Mutating a nanobody against an LprI-family protein, question by question

The target is a lysozyme inhibitor LprI family protein from Kosakonia pseudosacchari, possibly one domain of it, and the binder is a nanobody.

Target sequence: MAQSNNELAAWDRSVTDAYTIQLQQQQEIDPADKTALAGMKAAQRDWLKKRNQCQTDAACLTKSMQQRSFELVSKIQ
Starting nanobody, the first reference: QVQLQESGGGLVQAGGSLRLSCAASGRIRYFLGMGWFRKAPGKEREFVAAIGTASGDTYYADSVKGRFAFSRDNAKNTVYLQMNSLKPEDTAVYYCVAGNPLGPLYPVPSQYDYWGQGTQVTVSS

Every structure here, and every gain, loss or tie, is a computed estimate rather than a measurement, and whether any of these designs really binds is unknown. Residues are numbered sequentially along each chain shown.

The first round combines R27H in the binder's CDR1 with N100I and L102T in CDR3. In the reference, R27 has no steady contact with the target, N100 rests against target V73, and L102 sits among target W11, S69, F70 and V73. Is it true, as a colleague thinks, that this triple variant is predicted to bind more poorly than the reference? Yes, the colleague is right, and by a large margin. The model cannot place the complex reliably, so no new contacts can be read. Threonine is smaller and more polar than leucine, which probably suits that greasy site less, but the three mutations cannot be separated. The reference stays.

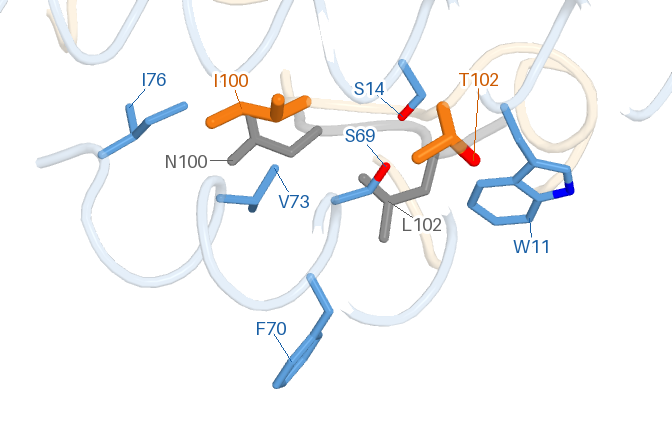
Close-up of L102T and N100I, laid onto the earlier design's pose, with the old side chains gray, the new ones orange and target residues W11, S14, S69, F70, V73 and I76 blue. Here and below, any dashes link polar atoms that lie close in one sampled model; only those that persist from model to model count as bonds in the text.

The next round makes one mutation, G103M, in CDR3. G103 has no side chain to offer; its backbone hydrogen-bonds to target S14. Does G103M make the predicted association less stable? Yes, it becomes less stable, a plain loss. The new side chain's position is not settled with any confidence. A likely reason is bulk: methionine needs room that glycine does not. The reference is unchanged.

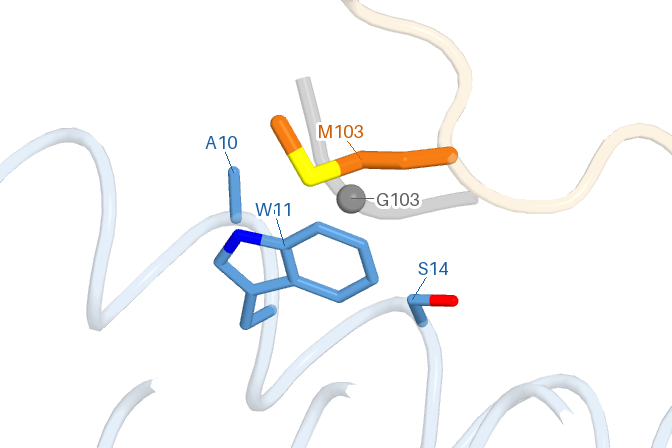
Close-up of G103M with target residues A10, W11 and S14.

Now R27D and Y30F in CDR1 are joined by L102F in CDR3. R27 still lacks a steady partner. Y30 lies against target I21, Q24, Q25 and E28 and hydrogen-bonds to E28, while L102 fills its place by W11, S69, F70 and V73. Might this change make the nanobody a weaker predicted binder? Yes, much weaker. No dependable arrangement emerges, so the new contacts are unknown. Y30F removes the hydroxyl and with it a polar partner for E28, which may contribute, though the share of each mutation is unknown. The reference carries on.

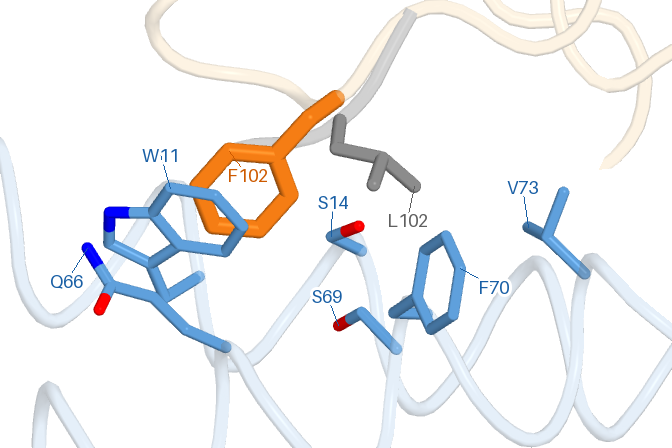
Close-up of L102F, laid onto the earlier design's pose, with target residues W11, S14, Q66, S69, F70 and V73.

Another round pairs R29S in CDR1 with L102I in CDR3. R29 forms a salt bridge with target E28, and L102 has the same four neighbours as before. Would R29S with L102I weaken or strengthen the predicted grip? It weakens it, heavily. Again the model offers no pose worth reading. Serine cannot replace arginine's charge opposite E28, and isoleucine is branched differently from leucine; either could matter, and this pair cannot say which. The reference remains.

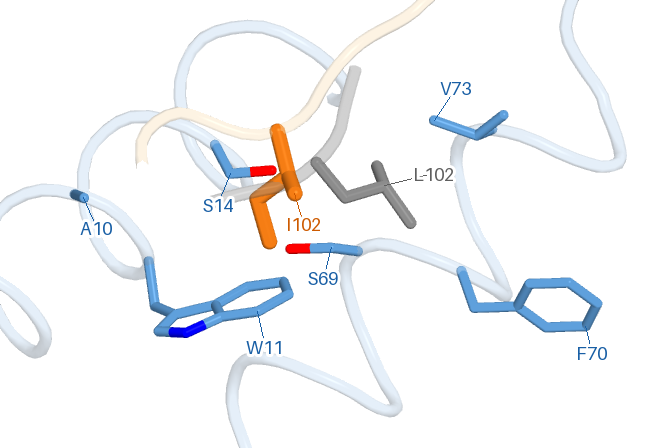
Close-up of L102I, laid onto the earlier design's pose, with target residues A10, W11, S14, S69, F70 and V73.

Consider Y106F, alone in CDR3, where Y106 only brushes target D17. Judge the variant: does predicted binding drop? No, it holds steady. F106 has no steady contact with the target. The tyrosine's hydroxyl was probably doing little here, so losing it costs little. With no gain, the reference is kept.

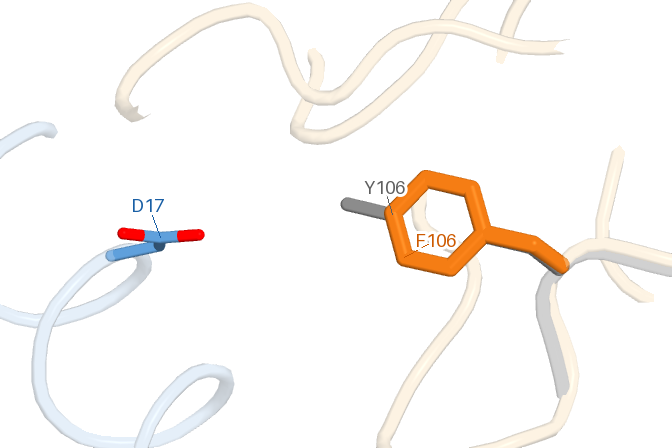
Close-up of Y106F with target residue D17.

R27H now appears by itself. R27, in CDR1, has no steady contact with the target in the reference. Is it true that R27H is predicted to bind more poorly? Yes, and the drop is large. The modelled complex loses its reliable placement. The contacts do not explain why a residue with no steady partner should matter so much. The reference stands.

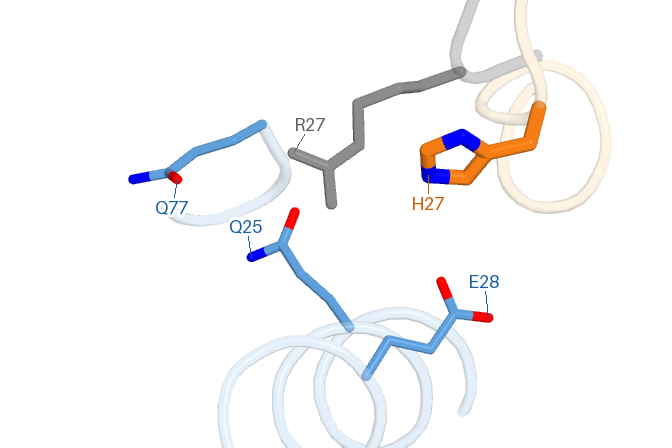
Close-up of R27H, laid onto the earlier design's pose, with target residues Q25, E28 and Q77.

Next come A54H in CDR2 and L102Y in CDR3. A54 is a small residue against target D17, T20 and I21; L102 is still beside W11, S69, F70 and V73. Does the pair make the predicted association less stable? Yes, far less stable, and neither new side chain can be placed with confidence. Both replacements are larger and more polar than the residues they replace, which may suit these sites poorly, but the blame cannot be divided. The reference does not move.

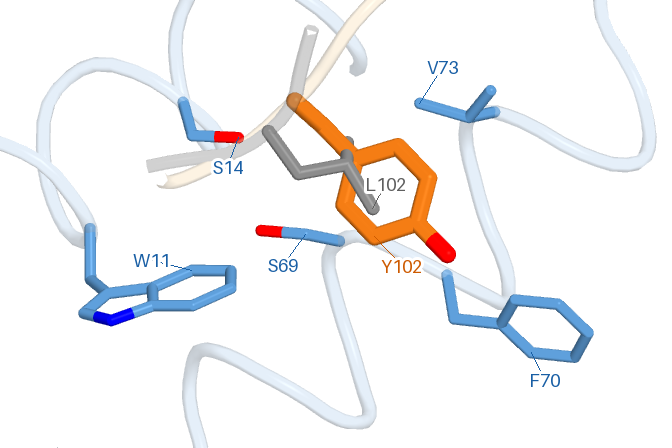
Close-up of L102Y with target residues W11, S14, S69, F70 and V73.

This round changes S55T and Y59A in CDR2 and G103S in CDR3. S55 lightly touches target R13 and D17, Y59 lightly touches R13, and G103 keeps its backbone hydrogen bond to S14. Would these three together give a weaker predicted binder? Yes, a much weaker one, with no trustworthy view of the new contacts. Even serine's small side chain adds bulk at 103, a possible factor, but the other two mutations may share the cost. The reference is retained.

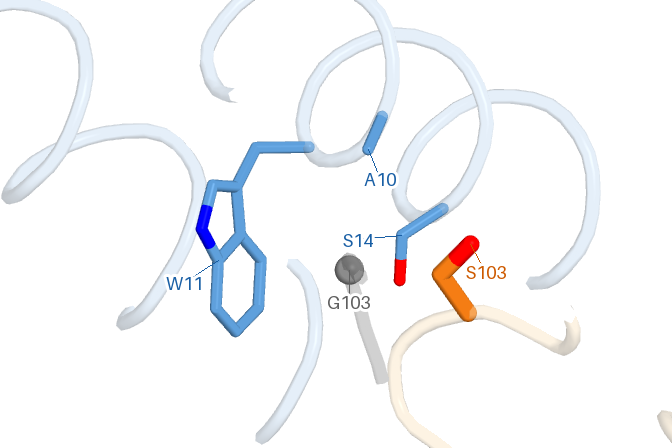
Close-up of G103S, laid onto the earlier design's pose, with target residues A10, W11 and S14.

Take R27L in CDR1 with N100H in CDR3. R27 has no steady target contact, and N100 rests on target V73. Do they weaken or strengthen the predicted grip? They weaken it greatly, and the interface can no longer be modelled reliably. R27L removes a positive charge, but the contacts show no partner for that charge, so the loss stays unexplained. The reference is as before.

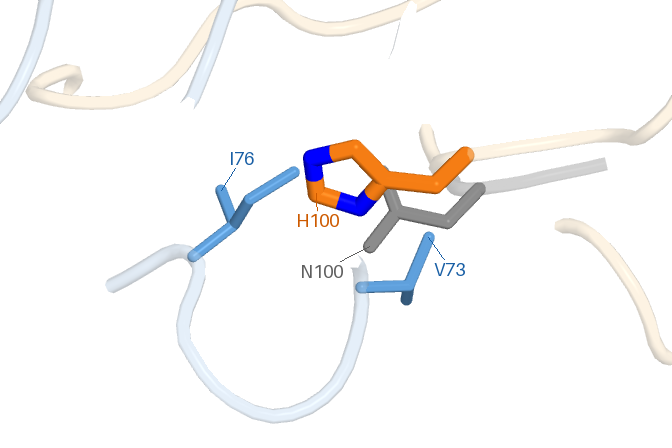
Close-up of N100H, laid onto the earlier design's pose, with target residues V73 and I76.

R29K is tried alone in CDR1, where R29 makes its salt bridge with target E28. Judge it: does predicted binding fall? No, it is about level. K29 has no steady contact with the target, so the salt bridge is gone from the model. Lysine keeps the positive charge, which may be enough at this position. A tie leaves the reference in place.

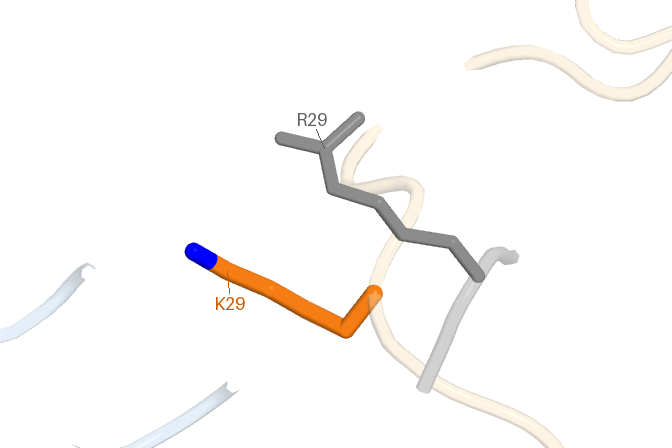
Close-up of R29K, with the old binder laid onto the new pose and no target residue close enough to be drawn.

G33A in CDR1 is now combined with L105H in CDR3. Neither G33 nor L105 has a steady contact with the target. Is the double variant predicted to bind more poorly than the reference? No, it binds more strongly, a plain gain. H105 now lies against target W11, while A33 still touches nothing steadily and L102 gives up V73. An aromatic histidine beside an aromatic tryptophan is a reasonable explanation, although G33A may also help. This double variant becomes the reference.

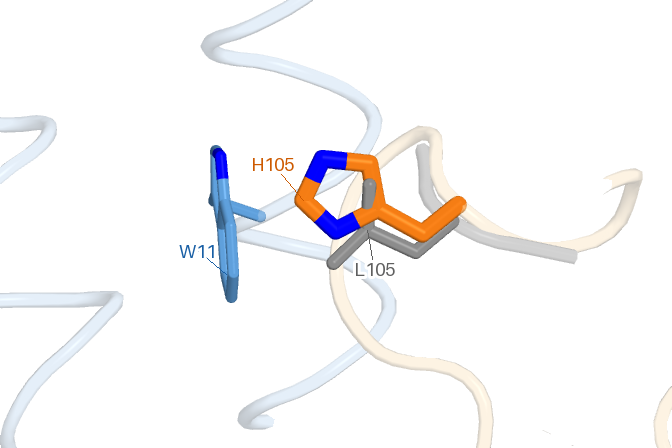
Close-up of L105H with target residue W11.

On that new reference, A54V in CDR2 is joined with L102F in CDR3. A54 touches target D17, T20 and I21, and L102 now touches W11 and S69. Do they make the predicted association less stable? Yes, plainly so. V54 keeps all three of its neighbours, and F102 reaches W11, S69, F70 and V73. R29 and Y30 also gain contacts with Q77, while L32 loses V73. More contacts here accompany a poorer prediction, and the contacts do not say why. The reference is held.

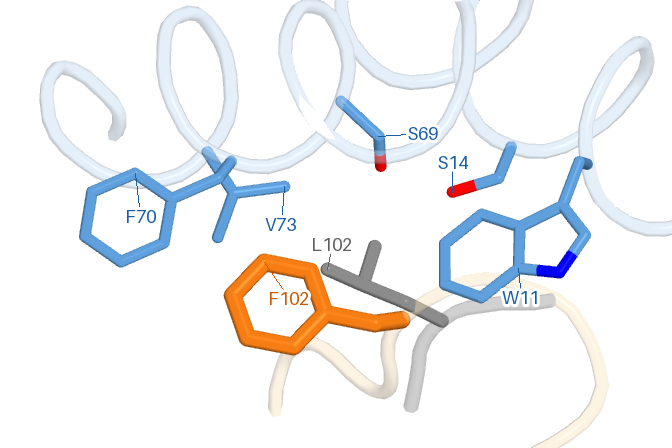
Close-up of L102F with target residues W11, S14, S69, F70 and V73.

L102H is tested alone in CDR3, replacing the leucine that touches target W11 and S69. Might it make a weaker predicted binder? Yes, plainly weaker. H102 turns to F70 and V73, and H105 lets go of W11. Histidine is more polar than leucine, which probably suits this mostly nonpolar site less well. The reference stays put.

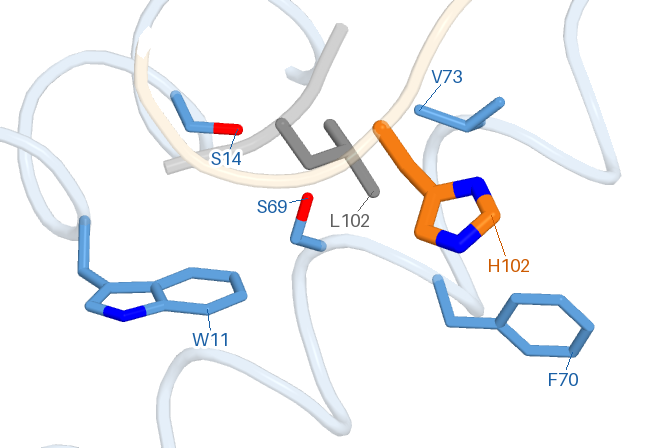
Close-up of L102H with target residues W11, S14, S69, F70 and V73.

Three mutations follow: Y59W in CDR2, with L102A and G103A in CDR3. Y59 hydrogen-bonds to target R13, L102 touches W11 and S69, and G103's backbone bonds to S14. Do they weaken or strengthen the predicted grip? They weaken it, a plain loss, and the binder shifts on the target. W59 only grazes R13. A102 meets F70 and V73 and makes a backbone hydrogen bond to S69, while A103 meets W11 in place of S14. Alanine offers less nonpolar surface than leucine, a plausible part of the cost, but the three effects stay tangled. The reference survives.

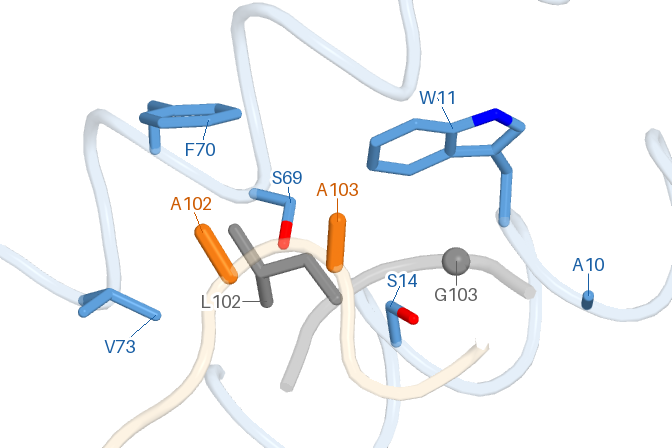
Close-up of L102A and G103A with target residues A10, W11, S14, S69, F70 and V73.

A54V returns without a partner. A54, in CDR2, touches target D17, T20 and I21. Judge it: does predicted binding drop? No, it climbs, a plain improvement. V54 keeps the same three neighbours, though L32 loses V73. Valine's larger nonpolar side chain probably fills the space by I21 better. Since A54V alone helps, L102F looks like the costly member of the earlier pair. The reference now carries V54.

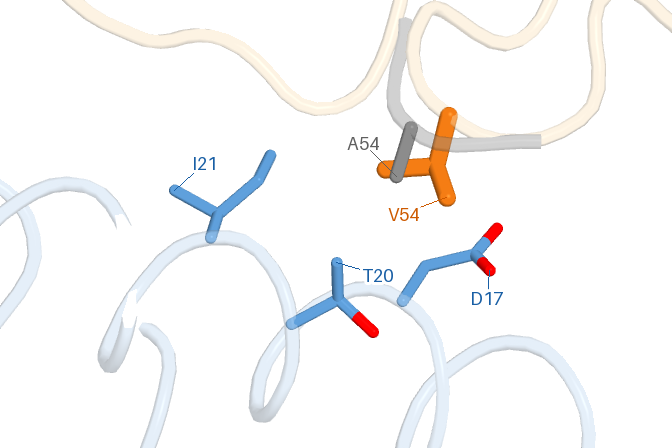
Close-up of A54V with target residues D17, T20 and I21.

The next set is Y30L and F31Q in CDR1 with T58I in CDR2. Y30 touches target Q25 and hydrogen-bonds to E28, F31 brushes I21, and T58 has no steady contact. Is this variant predicted to bind more poorly? No, binding is comparable. L30 rests on I21 and Q25 without the bond to E28, Q31 grazes Q77, I58 touches nothing steadily, and S55 gains R13. Leucine's nonpolar contact may offset the lost polar one. The reference is not replaced.

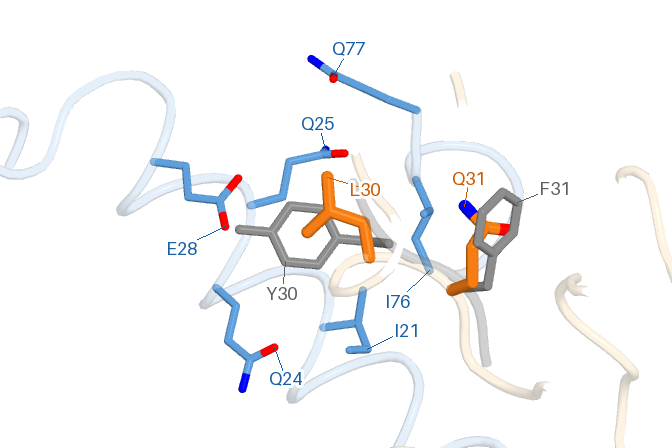
Close-up of Y30L and F31Q with target residues I21, Q24, Q25, E28, I76 and Q77.

Here Y30R and F31Q in CDR1 meet G52L in CDR2. Y30 and F31 start with the contacts just described, and G52 has no steady one. Does the set make the predicted association less stable? No, it becomes more stable, a plain gain. R30 forms a salt bridge with target E28, hydrogen-bonds to Q25 and to the backbone of Q77, and lies against I76. Q31 still brushes I21, L52 rests on R13, and P104 gains E7. Arginine's positive charge suits the acidic E28, but G52L may share the credit. This variant is the new reference.

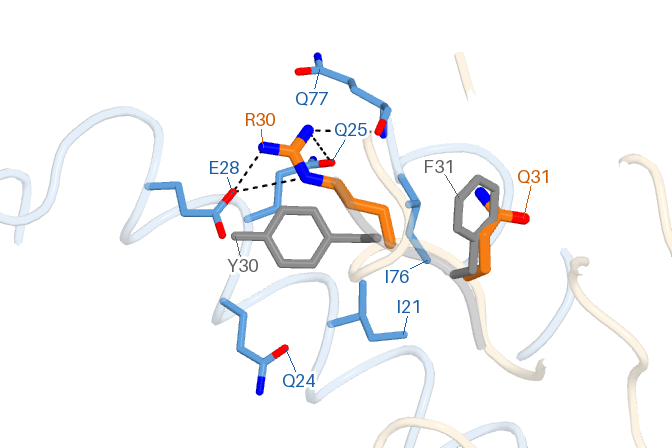
Close-up of Y30R and F31Q with target residues I21, Q24, Q25, E28, I76 and Q77.

R27N in CDR1 now joins N100I and G103Y in CDR3. In this reference R27 touches target Q77, N100 touches V73, and G103's backbone bonds to S14. Would the trio be a weaker predicted binder? Yes, far weaker, and the model no longer settles on a reliable complex. Tyrosine is much bulkier than glycine, a likely problem at 103, though the other two mutations cannot be cleared. The reference holds.

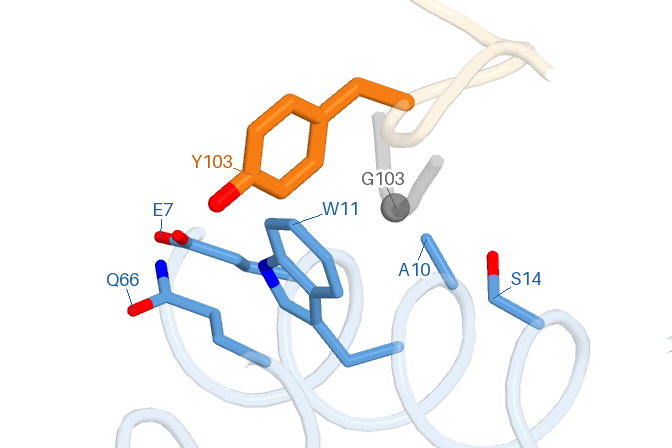
Close-up of G103Y, laid onto the earlier design's pose, with target residues E7, A10, W11, S14 and Q66.

Finally, R27H and L32I in CDR1 are set beside P104T in CDR3. R27 touches target Q77, L32 touches D17, A18 and I21, and P104 touches E7, A10 and W11. Do they weaken or strengthen the predicted grip? They weaken it severely. H27 has no steady contact, I32 loses D17, T104 barely reaches A10, and R30 loses its hydrogen bond to Q25. The shrunken contact at 104 fits a loss, as threonine is more polar than proline, but all three mutations may contribute. The reference is not displaced.

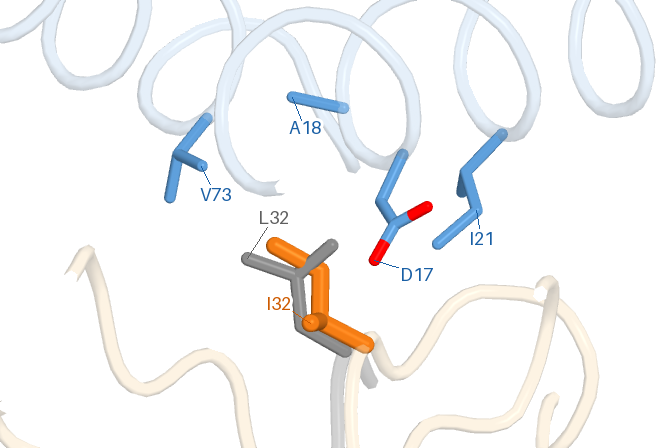
Close-up of L32I with target residues D17, A18, I21 and V73.

The best design is therefore the one carrying Y30R, F31Q, G33A, G52L, A54V and L105H, predicted to bind far more strongly than the start.

Final nanobody: QVQLQESGGGLVQAGGSLRLSCAASGRIRRQLAMGWFRKAPGKEREFVAAILTVSGDTYYADSVKGRFAFSRDNAKNTVYLQMNSLKPEDTAVYYCVAGNPLGPHYPVPSQYDYWGQGTQVTVSS

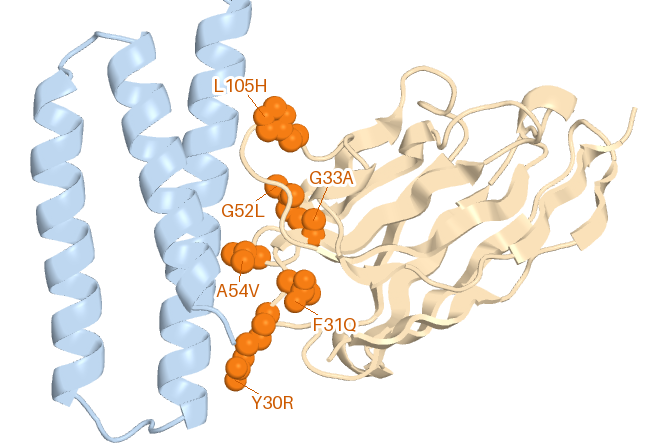
The whole final complex, with the target pale blue, the binder pale orange and the side chains that differ from the start shown as orange spheres.

What does this target want from a binder? The predictions favor leucine at 102, against W11, S69 and F70. Every variant that replaced it fell, though only histidine was tried there alone. They favor glycine at 103, whose backbone bonds to S14: methionine alone was costly, and serine, alanine and tyrosine appeared only in losing sets. At 54, a modest nonpolar side chain such as valine suits D17, T20 and I21.

Near E28, Q25 and Q77, a positive arginine at 30 looks favorable, with G52L possibly sharing the gain. Histidine at 105 looks useful beside W11, with the same caution about G33A. Arginine at 27 is best kept: histidine alone brought a large predicted loss, for reasons the starting contacts do not show. At 29 lysine served about as well as arginine, and at 106 phenylalanine matched tyrosine, both judged in the starting design. Leucine at 32 and proline at 104 are prudent to keep, though their replacements were tested only together and with R27H. N100 was never changed without R27, so its own worth remains open. Above all, the predictions warn against polar replacements at 102 and added bulk at 103, and they show that more contacts do not guarantee a better result.